The starting design is a 94-residue helical minibinder set against a SnoaL-like domain-containing protein from Saccharibacillus. Every structure and effect described here is a computational prediction, and none has been confirmed by experiment.

Target sequence: MEKHDHIPAAERKKNMTESRFETAEELAQRQLDCYNAHDLEGFLDVYAEDAKLYVLPGGTLIAEGREQMRERYRTRFELDKVQAKLVNRMVLGSRVIDHEHVTRAGSDAVTQAAAIYDTHSGRITAAWFVSE

Starting binder sequence: NKNLTKSERRERILRQLERLMKKVEKMKGYVDVEVIQEAFELLEENGFDVDELLEAAERLFGVKVEYSEDGNVILTRKDMLKVLRMAQDKYPPQ

Predicted complex (target, then binder):
Amino acid sequence: MEKHDHIPAAERKKNMTESRFETAEELAQRQLDCYNAHDLEGFLDVYAEDAKLYVLPGGTLIAEGREQMRERYRTRFELDKVQAKLVNRMVLGSRVIDHEHVTRAGSDAVTQAAAIYDTHSGRITAAWFVSE
Amino acid sequence: NKNLTKSERRERILRQLERLMKKVEKMKGYVDVEVIQEAFELLEENGFDVDELLEAAERLFGVKVEYSEDGNVILTRKDMLKVLRMAQDKYPPQ
């Protein structure tokens, strides 16, 4: 297949002149990778500047905007040393639902949790968290 | 109330912390000692070690924890909000 050596002109033009947003799945994965690396600024970069985080079932808003998120995740990364193991992922267009097992330093406990991410324009704009 | 599920207890403390934060936001300068005591009682009832929380607040966020001659904690409005926020941020696990 030297078809690898010939890319149609229309496809080349699209690739060179059009930037694309990361998909919801790519965003969910990138934020998970940053979370597990405790890369705070990389983690925040996945989220919109005005992203909103909620807890279910009550719907309580627990963080709004990158500054509140920075404070929240600094303690998680520096003190709790959190890890999240992805168990299953559902991709629903611009939305992802991740089933995770969350652990933290100093405990053998494994917490089962799920996160729902809405995305828009290459950023996570909102998340809803549920756990046992 | 010992009949609440884990999730129900979590939602309850989150609402209680939100109410305390709103009360503290209306204060000027230093937080009333009674409000600090109410908050620390809530946190201890829900499994927080308040001394450890205050130490972490000092280390991570530069919170200035002072003590009166009677041993009462003294916190500015700004610093108390950071402490309450840290407690809120323990929920949920993600």

The binder's first helix lies along the target's strands and loops, with L14 against target V55 and E11 against target P57. From the third helix, L60 and F61 meet a helical stretch running from target E71 to L79. The fourth helix adds salt bridges, and the tail, P92 to Q94, reaches toward target F129 while its backbone hydrogen-bonds to target R72 and R76. Throughout, residues belong to the binder unless marked as the target's.

The first mutant, L60A with Y91K, is predicted to destabilize the complex severely. Originally L60 rests against target T75 and L79, and the backbone of Y91 bonds to target R72. The mutant cannot be placed reliably, so its contacts are unknown. Alanine may leave too little nonpolar surface, but its effect cannot be separated from the lysine's.

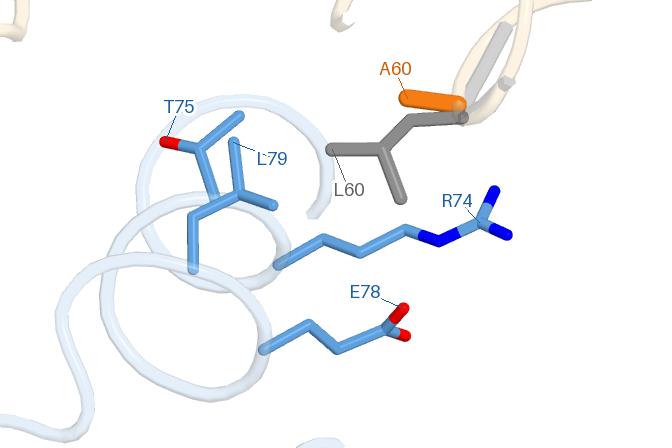
L60A laid onto the starting pose near target R74, T75, E78 and L79, with the old side chain gray, the new one orange and target residues blue. Here and below, any dashes link polar atoms that lie close in one sampled model; the description keeps to bonds found in a majority of the models.

F61Y with Q88S is predicted to destabilize the complex. The F61 ring lies against target E71, R74 and T75, while Q88 only grazes target I62 and R72. Again no dependable pose emerges, leaving it unclear whether the added hydroxyl or the shortened side chain is responsible.

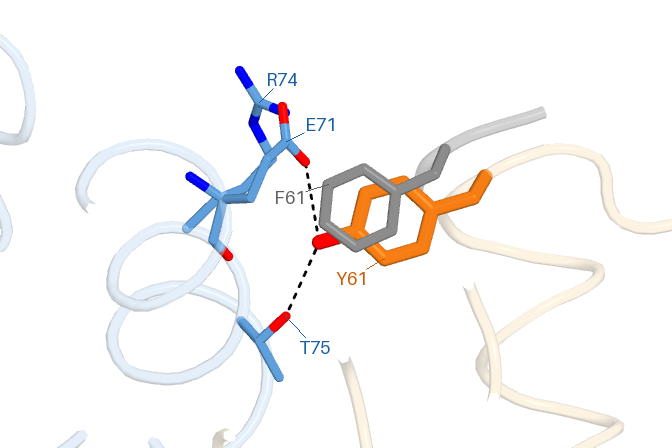
F61Y beside target E71, R74 and T75.

Combining K6R and Q88M leaves predicted stability essentially unchanged. Arginine keeps the lysine's contact with target E132 and adds a salt bridge, while methionine remains as peripheral as glutamine. An ion pair at the end of the target chain may be worth little. The starting sequence remains the working design.

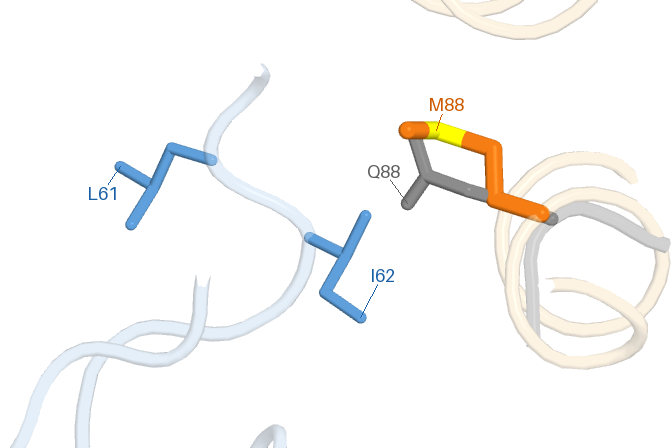
Q88M near target L61 and I62.

E18D with D89S is predicted to stabilize the complex greatly. Position 18 merely trades a glancing contact with target T60 for one with target L61. Serine 89 gives up the aspartate's salt bridge and backbone bond to target R72, but still lies against that residue, keeps its backbone bond to target R76 and meets target T75. Elsewhere, the salt bridge from K82 to target E71 is among the losses. These contacts do not readily explain so large a gain. Both substitutions enter the working design.

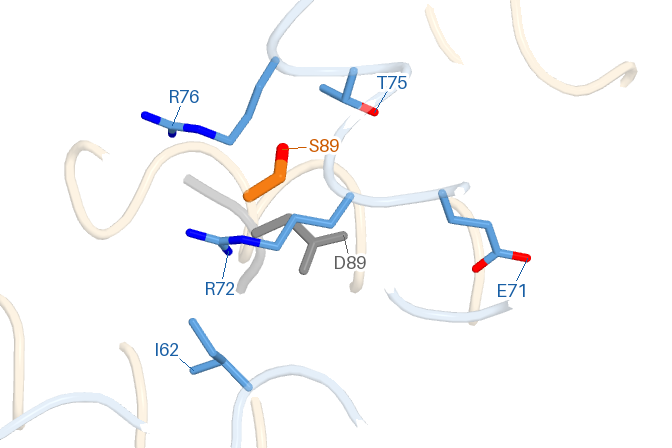
D89S among target I62, E71, R72, T75 and R76.

For S7R with E11D, the prediction is strong destabilization. Arginine 7 reaches target E132, where serine only brushed target P57. Meanwhile E11, which touches target P57 and hydrogen-bonds to the backbone of target G58, becomes an aspartate with no lasting partner. Being one methylene shorter, it plausibly falls short of this loop.

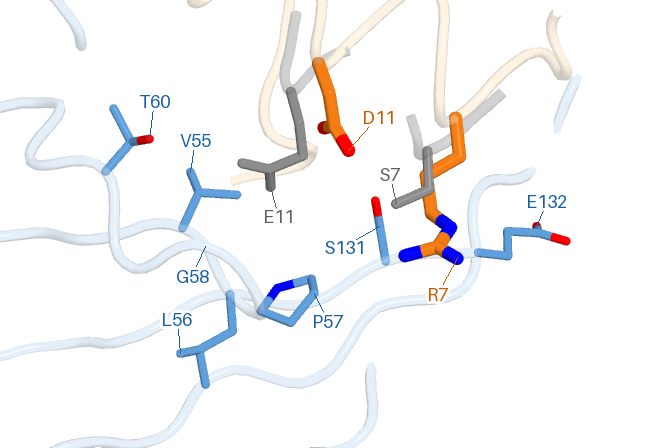
E11D and S7R with target P57, G58, E132 and their neighbours.

F61H alone makes no appreciable difference to predicted stability. Histidine preserves the phenylalanine's contacts with target E71 and R74 and adds a hydrogen bond to target T75. The bond may only repay the cost of taking a polar ring out of water, and the working design keeps F61.

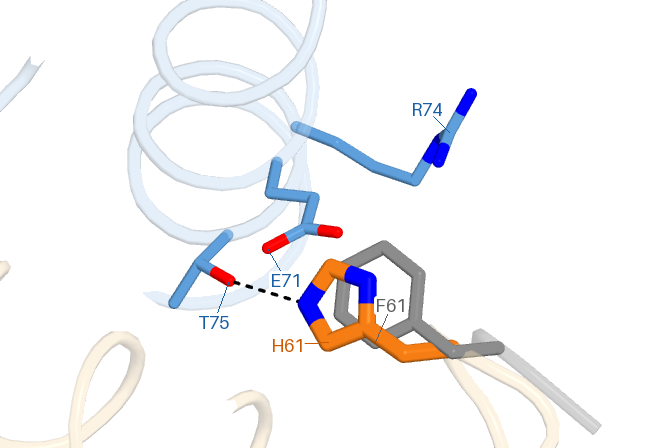
F61H against target E71, R74 and T75.

The mutant carrying L14I and Q94R is predicted to stabilize the complex. Isoleucine retains the contact with target V55 and extends it to target T60. At the tail, the glutamine's hydrogen bond to target E100 becomes a salt bridge, and arginine also bonds to target Q31 and Y117 while lying against target Y35 and F129. A long cation seems well matched to this acidic, aromatic pocket, although neither substitution is tested alone. Both are carried forward.

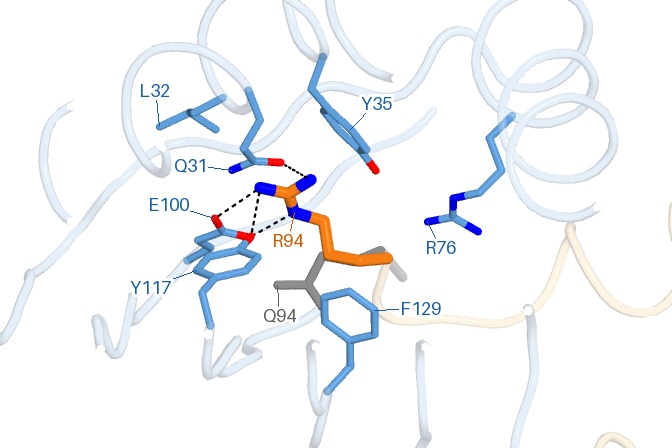
Q94R among target Q31, Y35, E100, Y117 and F129.

F61L is predicted to stabilize the complex. Leucine stays against target E71 but loses the ring's contact with target R74, and K82 now settles against target E71 too. The gain belongs to this single substitution, perhaps because a smaller nonpolar side chain lets neighbouring groups fit better. The working design now carries L61.

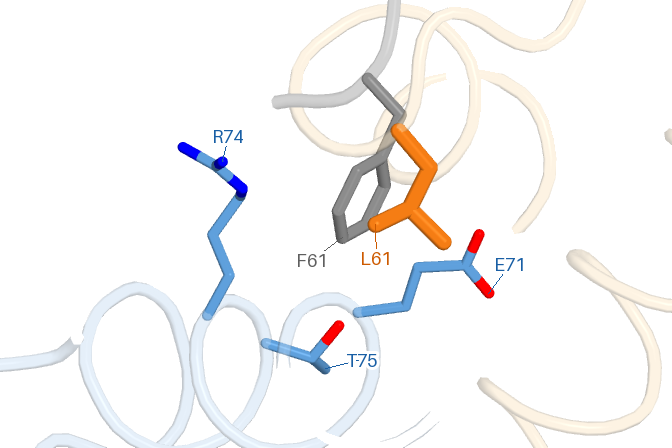
F61L beside target E71, R74 and T75.

Together, Q88R and S89D are predicted to be about neutral. Arginine turns a marginal contact with target I62 into a closer one with a hydrogen bond to its backbone, and aspartate restores the salt bridge to target R72. The extra polar contacts bring no net benefit, possibly because charged groups are costly to desolvate, and neither substitution is kept.

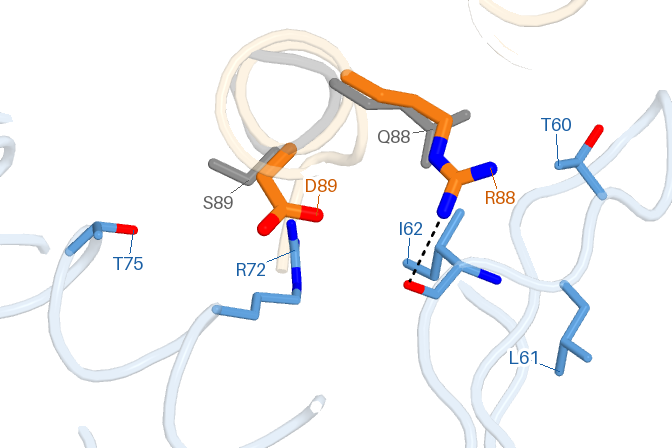
S89D and Q88R near target T60, L61, I62, R72 and T75.

With L60F, the complex is predicted to lose stability. Phenylalanine still meets target E78 and L79 and adds target T75, but the backbone hydrogen bond from position 60 to target R74 disappears. The bulkier ring may hold the binder's helix slightly out of place, so touching more residues need not mean fitting better.

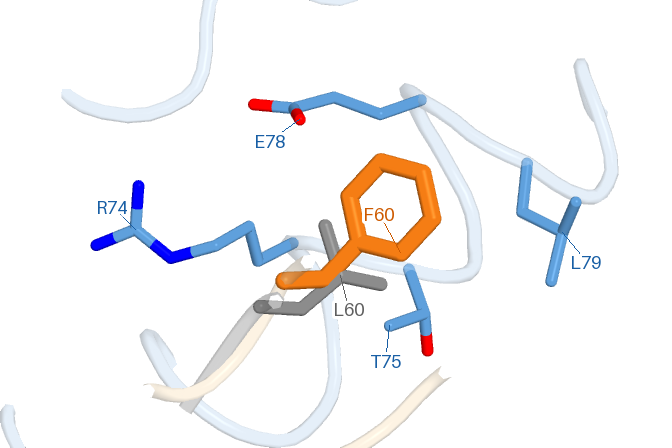
L60F against target R74, T75, E78 and L79.

Pairing D18S with P93Y leaves the complex about as stable in the prediction. Serine loosens the aspartate's contact with target T60. Tyrosine preserves the proline's contacts with target F129 and S131 and its backbone bond to target R76, while exchanging target A113 for target V55 and V130. A large ring therefore appears tolerable here, though the pair is not adopted.

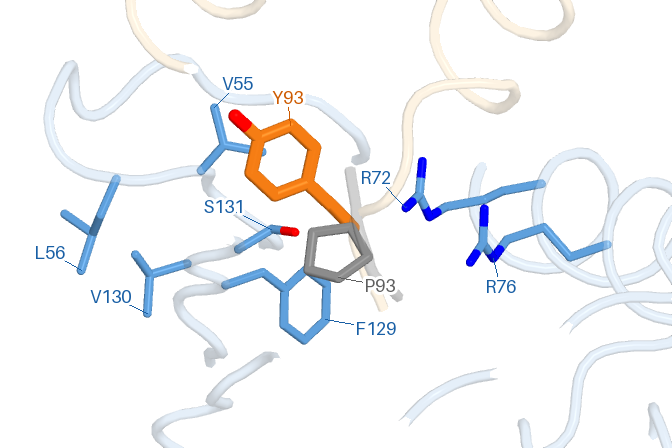
P93Y among target V55, R76, F129, V130 and S131.

The charge reversal K90E is predicted to destabilize the complex. K90 bonds through its backbone to target R104. Glutamate forms a salt bridge with that arginine instead, but also brings its negative charge near target D80. Repulsion from this acid probably outweighs the new pairing.

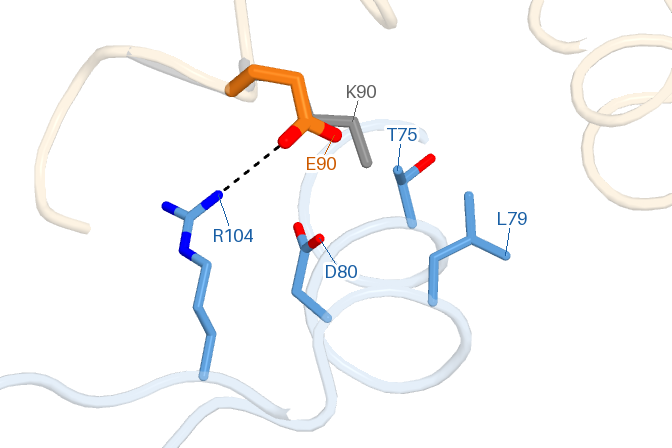
K90E near target T75, L79, D80 and R104.

Introducing L60I and R94W lowers predicted stability. Isoleucine touches target R74 and L79 but lacks the leucine's backbone bond to the former. Tryptophan keeps the contacts with target Y35 and F129, yet forfeits the salt bridge to target E100 and the arginine's hydrogen bonds. This suggests that aromatic bulk alone does not satisfy the pocket, although either substitution could account for the loss.

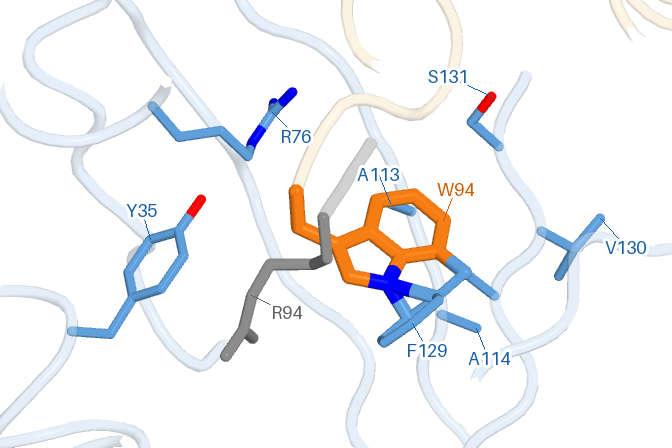
R94W among target Y35, R76, A113 and F129.

E11D with M86I is predicted to destabilize the complex. Isoleucine meets target T75 just as methionine does, whereas aspartate only skims target L56 and P57, weakening the glutamate's hold on that loop. Both mutants containing E11D fare worse, which supports a need for reach at position 11 without proving it.

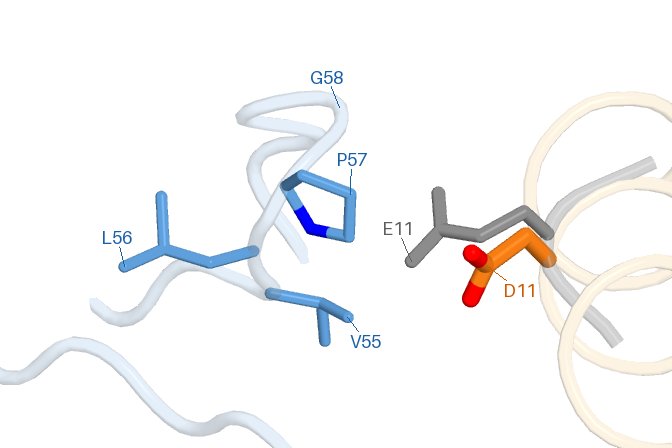
E11D beside target V55, L56, P57 and G58.

When I14Y accompanies D18S, predicted stability falls. Tyrosine contacts target V55 and T60, as isoleucine does, and serine again draws back from target T60. Because D18S also appears in a neutral mutant, suspicion falls on the bulky tyrosine, though its contacts reveal no clear fault.

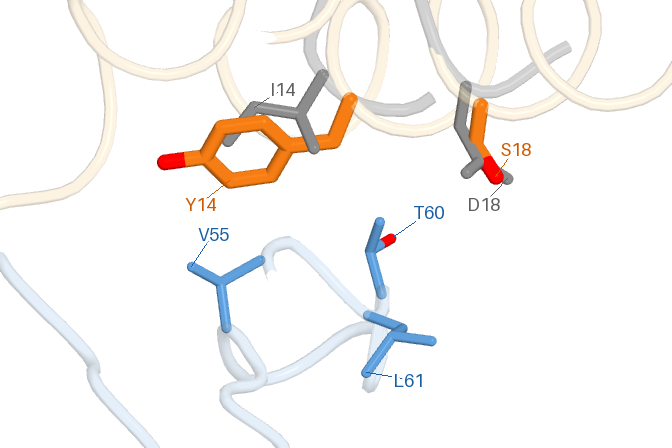
I14Y and D18S near target V55, T60 and L61.

L61R with P93D is predicted to destabilize the complex sharply. Arginine leaves target E71 for a salt bridge with target E78 and a hydrogen bond to target T75, but sits near the positive target R74. Aspartate abandons the proline's contacts with target A113, F129 and S131 and turns toward target R104 and T111. I14 and D18 also lose target T60. The new ion pairs apparently cannot make up for the lost packing.

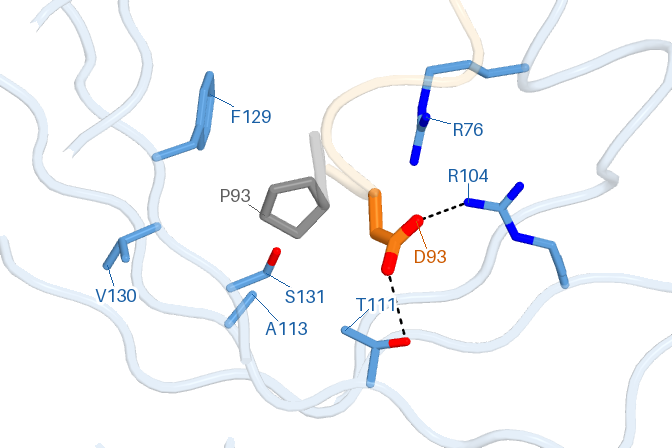
P93D with target R104, T111, A113, F129 and S131.

K82V combined with P93N brings a large predicted destabilization. Valine makes no persistent contact, so the salt bridge to target E71 goes. Asparagine hydrogen-bonds to target R76 but no longer covers target A113, F129 and S131. The binder as a whole moves, and its first helix loses contacts with target P57 and T60, so the damage cannot be assigned to one site.

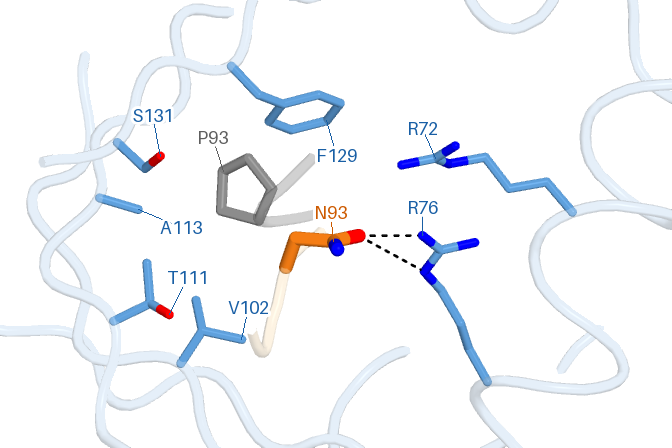
P93N near target R72, R76, A113, F129 and S131.

S89Y on its own is predicted to destabilize the complex. Tyrosine retains the serine's contacts with target R72 and R76, adds one with target E71 and bonds to the backbone of target Q68. The contacts do not explain the loss, although the ring may be too large for this close approach between helices.

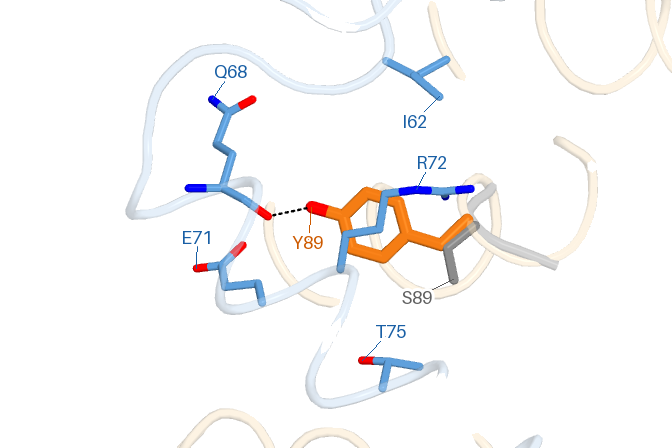
S89Y among target I62, Q68, E71, R72 and T75.

The best design overall carries L14I, E18D, F61L, D89S and Q94R. Its interface is modelled with confidence, and its complex is predicted to be far more stable than the starting one.

Final binder sequence: NKNLTKSERRERIIRQLDRLMKKVEKMKGYVDVEVIQEAFELLEENGFDVDELLEAAERLLGVKVEYSEDGNVILTRKDMLKVLRMAQSKYPPR

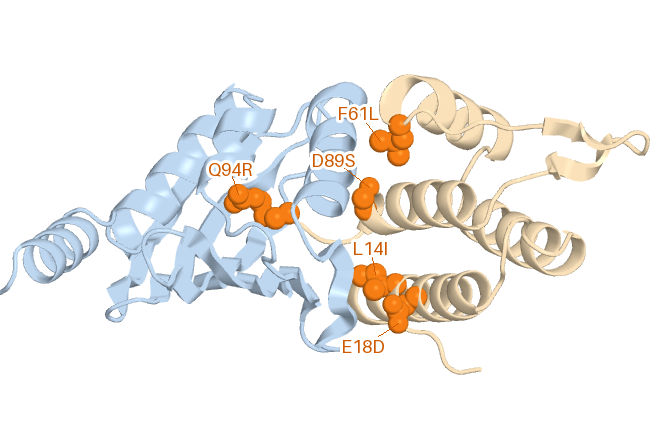
The final complex, with the target pale blue, the binder pale orange and side chains that differ from the start as orange spheres.

Against this target, the predictions favor a tail whose backbone bonds to target R76 and which ends in an arginine, pairing with target E100 beside target Y35 and F129. Position 93 appears to need a ring against target F129: proline serves and tyrosine seems tolerated, whereas mutants with aspartate or asparagine fare badly. Along the target's helical face, the preference is for leucine at 60 and 61, a small residue at 89 and lysine rather than glutamate at 90, with K82 and R85 pairing with target E71. On the first helix, the favored design offers an aliphatic residue at 14 and a glutamate at 11 long enough to reach target P57.

The clearest things to avoid, because each is tested alone, are phenylalanine at 60 or 61, tyrosine at 89 and glutamate at 90. Most other preferences rest on paired substitutions and are less certain. Across the interface, the predictions reward side chains of fitting size more reliably than they reward an added salt bridge or hydrogen bond.